Single substitutions in a minibinder directed at a DUF4298 domain-containing protein

The target was a DUF4298 domain-containing protein from Pasteurellaceae, and the sequence used may represent one domain of it. Its binding site was mostly helical, with a few loop residues, and mixed nonpolar side chains with polar and charged ones.

Target sequence: MRKEEIQNMQDRYNEWVELLPELEKGIEQWKKSIELLEPLCQFYSDPKWRELHDNFDEELDTKGNYSVLSEDALWNALSDQHRLALEWLKLSTAHITKE

Starting minibinder, 85 residues: SLRAIRAFRRKVDDFARAVPPSQARDAQVLIDFILPTLERLERLGDPALTAAVLAVADEALRGTLKHFRRMGAKYDEDERRRRGQ

Computed backbone of the complex, before any changes:
Amino acid sequence: MRKEEIQNMQDRYNEWVELLPELEKGIEQWKKSIELLEPLCQFYSDPKWRELHDNFDEELDTKGNYSVLSEDALWNALSDQHRLALEWLKLSTAHITKE
Amino acid sequence: SLRAIRAFRRKVDDFARAVPPSQARDAQVLIDFILPTLERLERLGDPALTAAVLAVADEALRGTLKHFRRMGAKYDEDERRRRGQ
């Protein structure tokens, strides 16, 4: 029946209309991640980071997160960001190059 | 452009062989998706899109190599400090 098929398409479009602003927020969040992680990458890459890991004995307010001086916190953050960047590349390229 | 795709394939293959399997995942998008996409675009005869995708792929490989070098250099520095410090 044509009405039901048209209504199904309308329901999909209505969902898209609600989704679009969330996708745009996601782009802004990605830009924010670059702003956050670039100084953290520089900090982690500095040879002084290991000295601080071994010797810094003052309390940090971590707000329940791992310390930036823990063995894996920044390693994992940088690895996660790179993985997400490649996923964006894959998804964007797949869409643009589909037949 | 087929020569350029073959050159890119060799770079990706060399990268994948040079890293431990646990770290080869960073190249996985390039090996499993981007390279076949380039080959498909070449067969379809769209040189502008093929060149654009290839340029992005080269930059992504360079960025992945930079990421790996940063992480590997940090690991090596930390191991030296543990042994010698």

In the starting complex, binder helix 2 lay against the C-terminal stretch of the target, from L86 to E99. Binder helix 3 ran past target H82, L78 and W75 and reached target Y44, R50 and E71. All structures and outcomes described here were predicted by computation, and none was measured in an experiment. Each mutant was compared with the parent, meaning the best design at that point.

1. T37S removed a methyl group from a threonine in binder helix 2 that had rested against target T97. The predicted effect on binding was a probable impairment, and the parent was kept. The mutant could not be placed on the target with confidence, so its contacts were unknown. The methyl group may have contributed to local packing, but no reliable structure supported that inference.

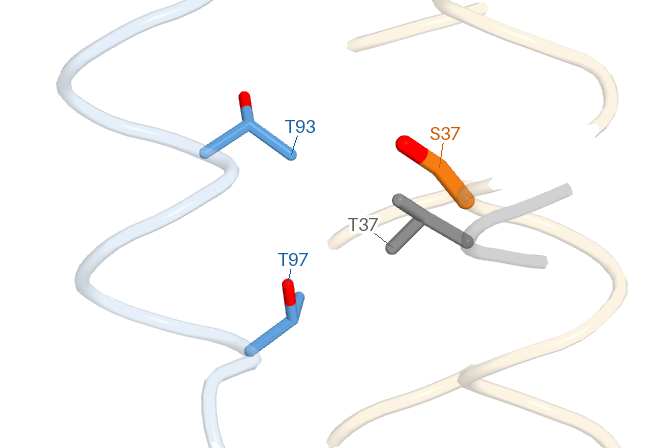
Binder substitution T37S, with the old side chain in gray, the new one in orange, and target T93 and T97 in blue. Only one of the repeated predictions is pictured each time, with dashes for its possible hydrogen bonds; a bond that most other predictions lack is treated as absent in the text.

2. T64S made the same chemical change in binder helix 3, where the threonine had both hydrogen-bonded to target H82 and packed against it. In essence, the substitution boosted predicted binding, and this mutant became the parent. S64 kept the hydrogen bond without the packing. Contacts also shifted along helix 2: binder L30 met target L86, binder F33 exchanged target A94 for L89, and binder R43 formed a salt bridge with target E99, while binder V29 left target L86 and K90. The smaller side chain may have let the binder settle differently while preserving the polar link to the histidine.

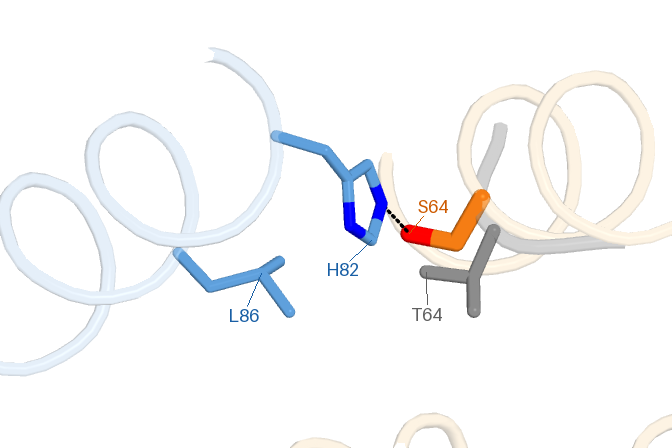
Binder substitution T64S beside target H82 and L86.

3. E77L put leucine in place of a helix 3 glutamate that formed a salt bridge with target R50 in the parent. On evaluation, the mutant was predicted to bind more weakly than the parent and was set aside. L77 made no consistent contact with the target. The likely cost was the loss of a charge pair, with no nonpolar packing gained in return.

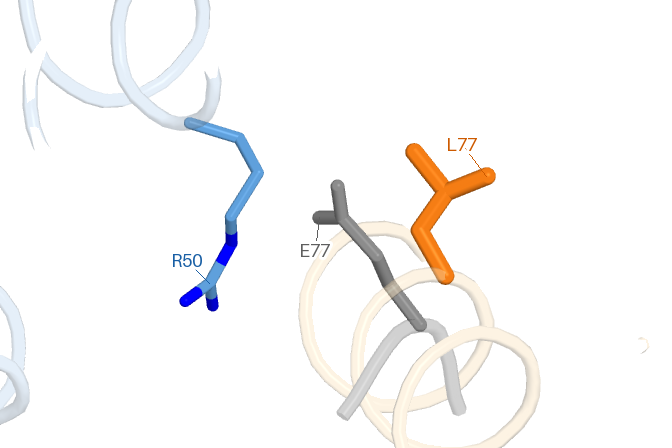
Binder substitution E77L beside target R50.

4. L44V shortened a helix 2 leucine that had lain against target T97 and E99. When it was introduced, the modelled complex was weaker, and the parent stood. V44 only grazed those residues. Elsewhere, binder V53 gained contact with target T97, and the salt bridge between binder E77 and target R50 was lost. Valine branches close to the backbone and is less suited to helices than leucine, so it may have disturbed how the binder was seated.

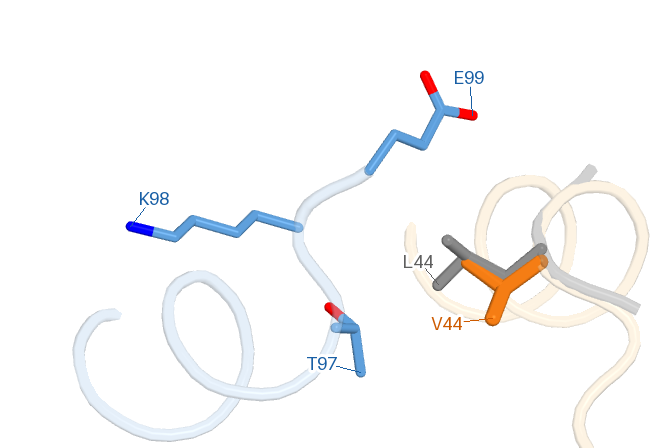
Binder substitution L44V with target T97, K98 and E99.

5. L44Y replaced the same leucine, in contact with target T97 and E99, with a large aromatic residue. The mutant came out behind the parent in predicted binding and was not retained. Y44 packed against target E99 but not T97, and binder R43 lost its salt bridge to target E99. The ring may have fitted poorly at this end of the target, although the contacts did not establish which change mattered.

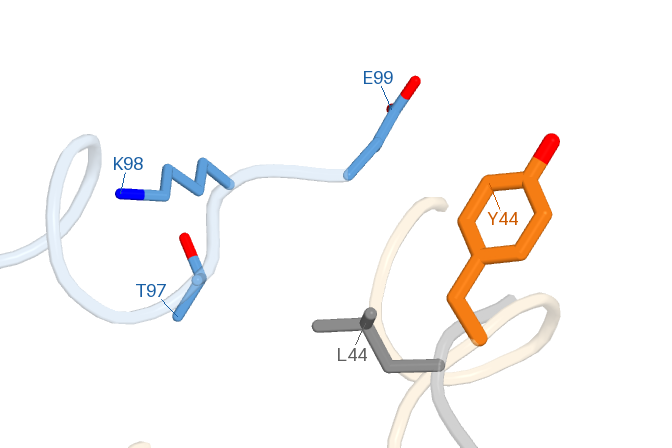
Binder substitution L44Y with target T97, K98 and E99.

6. F68Y added a hydroxyl group to a helix 3 phenylalanine that had packed against target H82. The F68Y variant lost a great deal of predicted affinity, and the parent was kept. No reliable binding arrangement emerged for it. One possible reason was that the surroundings of the ring could not accommodate extra length or a polar group, which is costly to bury without a hydrogen-bonding partner.

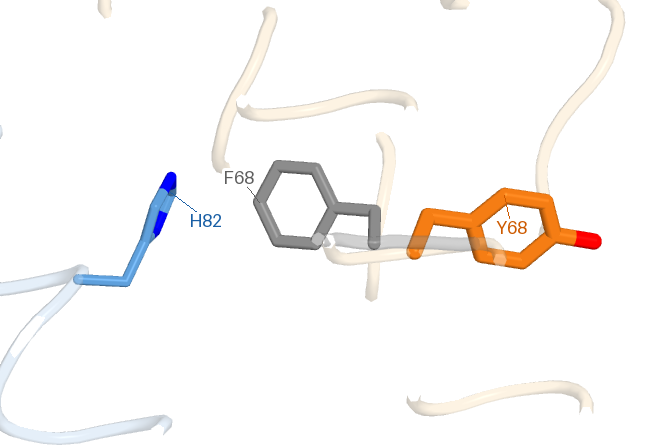
Binder substitution F68Y, laid onto the pose of the parent, beside target H82.

7. V53Y enlarged a helix 3 valine that had only brushed target T93, I96 and T97. Computed binding showed a probable impairment, so the valine stayed. Y53 packed against target T93, but the distant salt bridge between binder E77 and target R50 disappeared. The added bulk may have shifted the binder enough to outweigh the new local contact.

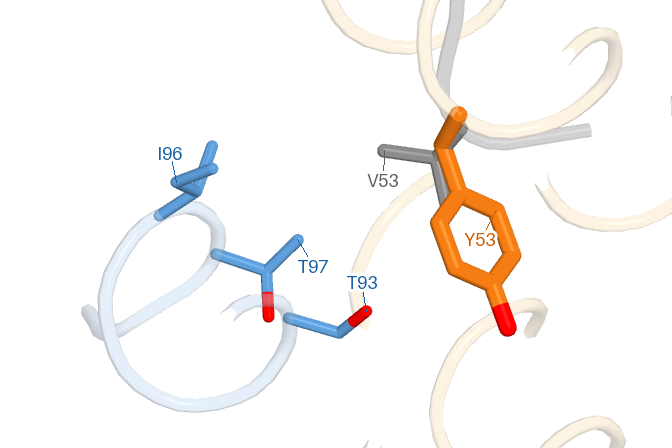
Binder substitution V53Y with target T93, I96 and T97.

8. R70L replaced a helix 3 arginine that had touched target C41 and hydrogen-bonded to target S45. Its net effect was to strengthen predicted binding, and it was carried forward with T64S. L70 packed against target S45, while binder H67 gained contact with target L78 and binder E77 with target R50. A compact, helix-favoring leucine may have allowed helix 3 to fit more closely, more than repaying the lost hydrogen bond.

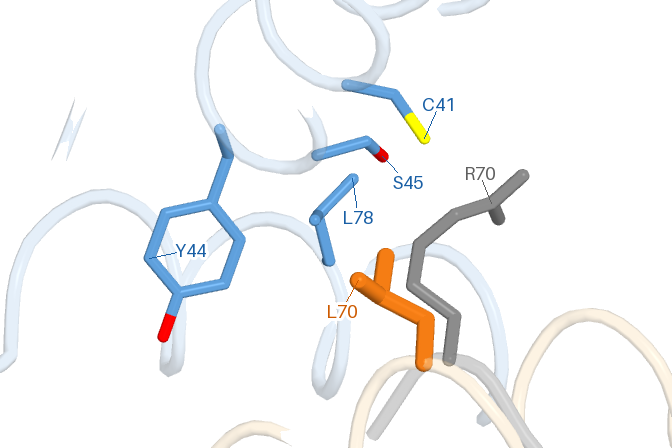
Binder substitution R70L with target C41, Y44, S45 and L78.

9. F68R exchanged the phenylalanine lying against target H82 for a flexible, positively charged side chain. When evaluated, this mutant was predicted to bind far more weakly than the parent, and it was dropped. R68 had no stable contact with the target, and the contacts of helix 2 changed. Binder L30, R43 and L44 lost their respective links to target L86, E99 and T97. Meanwhile, binder F33 reached target A94, binder T37 met target T97, and binder R40 hydrogen-bonded to the backbone of that threonine. Together with F68Y, the result suggested that a wholly nonpolar ring at position 68 helped to seat the binder.

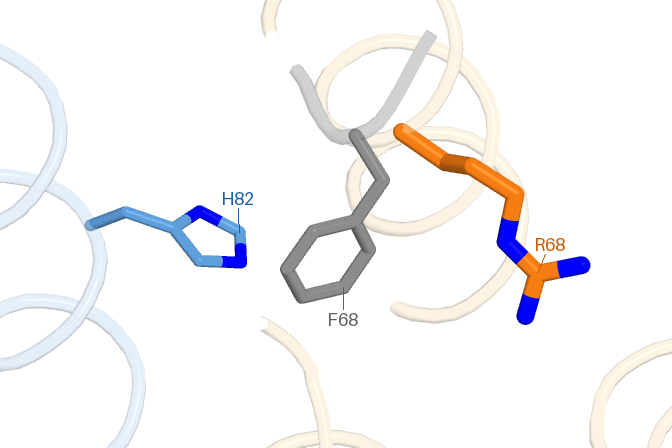
Binder substitution F68R beside target H82.

10. F33L replaced a helix 2 phenylalanine that had contacted target L89, K90 and T93. With the leucine in place, the complex was about as tight as before in the prediction, and the parent was retained. L33 kept target L89 and K90 but gave up T93, which binder T37 now touched, and binder V29 regained target L86. These neighboring contacts may have compensated for the smaller side chain, and the aromatic ring appeared dispensable.

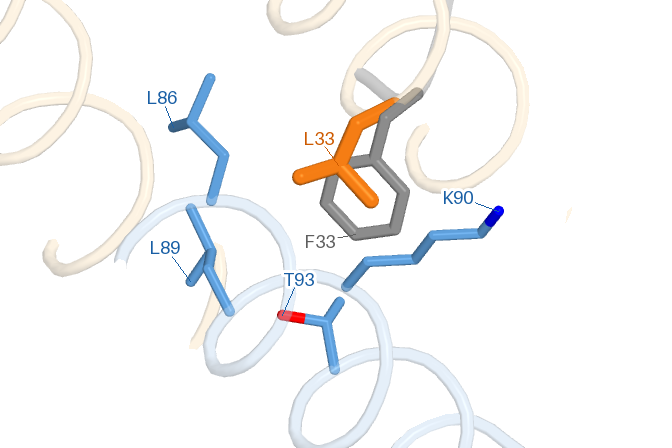
Binder substitution F33L with target L86, L89, K90 and T93.

11. Q23V altered a helix 2 glutamine that had made only glancing contact with target W75. The mutant fell far behind the parent in expected binding and was not kept. V23 had no persistent target contact, and binder H67 no longer packed against target L78. These small changes did not explain so large a loss. An effect of the branched, nonpolar valine on the binder's own structure was one possibility.

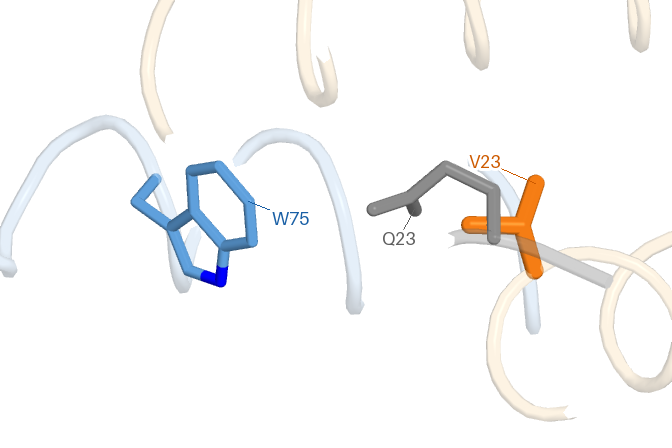
Binder substitution Q23V beside target W75.

12. D78R reversed the charge of a helix 3 aspartate that had sat close to target E71, which was also negative. The D78R variant gained predicted affinity and became the parent, now T64S+R70L+D78R. R78 packed against target E71 and formed salt bridges with target E71 and D72. The gain probably came from turning repulsion into attraction, with a side chain long enough to reach across this acidic patch.

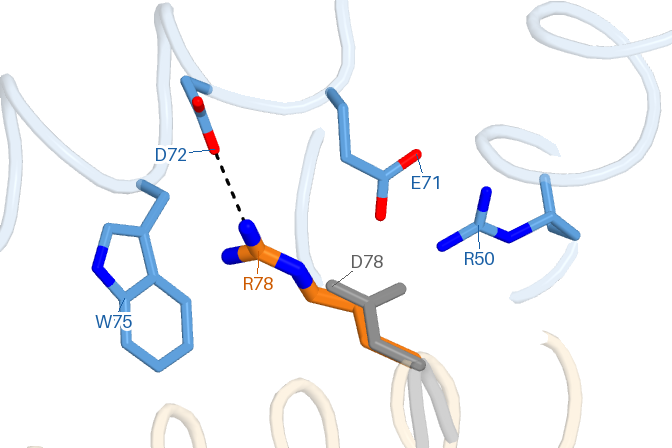
Binder substitution D78R with target R50, E71, D72 and W75.

13. L44N placed a small polar amide where the binder's leucine had touched target T97 and E99. The prediction was a probable wash, and the leucine stayed. N44 scarcely reached target E99, and binder R43 lost its salt bridge to that residue, but binder R40 gained a hydrogen bond to the backbone of target T97. That bond may have offset the losses. Because asparagine was tolerated, albeit in a later parent, reduced packing or loss of the R43 salt bridge alone seemed insufficient to explain the valine and tyrosine results.

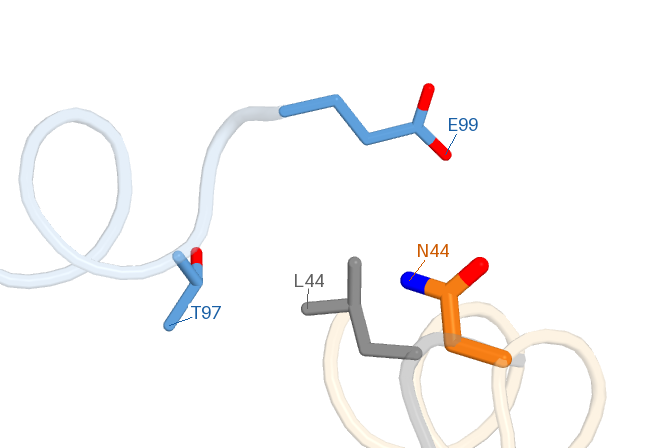
Binder substitution L44N beside target T97 and E99.

14. Y75H put a smaller ring in place of a helix 3 tyrosine that had lightly touched target W75. The substitution essentially left computed binding as it was, and it was not carried forward. Binder H75 packed against target W75. The closer contact brought no evident benefit, for reasons the contacts did not reveal.

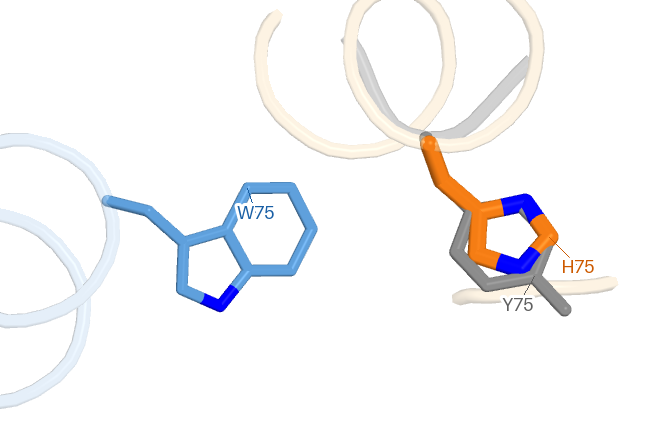
Binder substitution Y75H beside target W75.

15. K74R conserved the charge of a helix 3 lysine that had hydrogen-bonded to the backbone of target Y44 and lain against target Y44 and W75. On evaluation, the mutant was predicted to bind about as strongly as the parent, which was kept. R74 preserved those contacts and added a hydrogen bond to the backbone of target D46, but it also approached the positive charge of target R50. The added bond and the repulsion may have roughly cancelled.

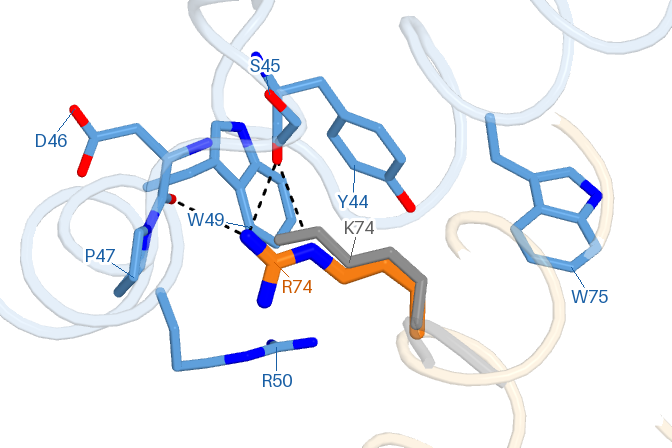
Binder substitution K74R with nearby target residues, including Y44, D46, R50 and W75.

16. F33I introduced a branched aliphatic side chain where the binder's phenylalanine had rested on target L89, K90 and T93. With this substitution the modelled complex was tighter, and the mutant became the parent. I33 packed against target L86, L89 and K90, and binder V29 also met target L86. F33L had restored that V29 contact too, without a net gain, so the advantage of isoleucine more likely lay in a shape that reached target L86 directly.

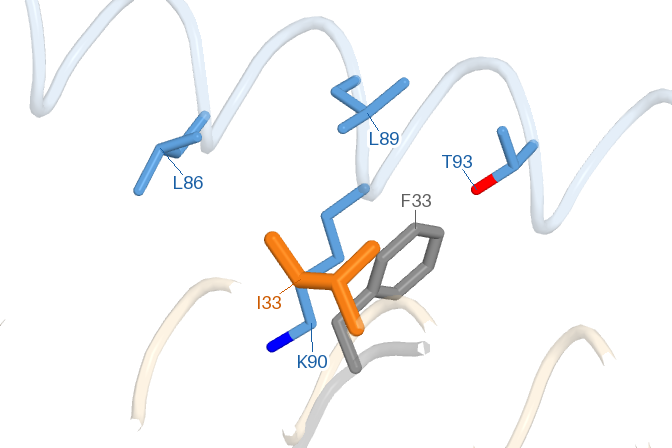
Binder substitution F33I with target L86, L89, K90 and T93.

The best design overall was F33I+T64S+R70L+D78R. It was predicted to bind far better than the starting minibinder, and its interface was modelled with confidence.

Final sequence: SLRAIRAFRRKVDDFARAVPPSQARDAQVLIDIILPTLERLERLGDPALTAAVLAVADEALRGSLKHFRLMGAKYDERERRRRGQ

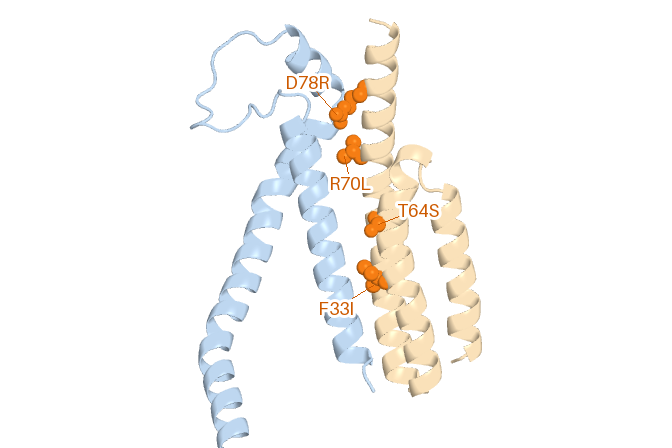
The whole final complex, with the target in pale blue, the binder in pale orange, and the side chains that differ from the start as orange spheres.

Along binder helix 2, the predictions favored aliphatic packing against the target's C-terminal helix. Binder V29, L30 and I33 gathered around target L86, with I33 extending to target L89 and K90. Shape appeared to matter at position 33, where isoleucine improved on phenylalanine and leucine did not. Farther along, binder R40, L41 and L44 met target T97, and binder R43 paired with target E99. Position 44 accepted leucine or asparagine.

Along binder helix 3, the predictions favored a small hydrogen-bonding serine at 64 and phenylalanine at 68, both beside target H82, and leucine at 70 against target S45. Binder H67 and M71 covered target L78 and its neighbors, although neither was varied. Lysine or arginine served at 74 against the backbone of target Y44, and tyrosine or histidine at 75 beside target W75. Charge was best matched locally, with glutamate at 77 for target R50 and arginine at 78 for target E71 and D72.

The predictions most strongly disfavored tyrosine or arginine at binder position 68 and valine at 23, even though the original Q23 hardly touched the target. They also disfavored serine at 37, valine or tyrosine at 44, tyrosine at 53, and leucine in place of the charge-paired glutamate at 77.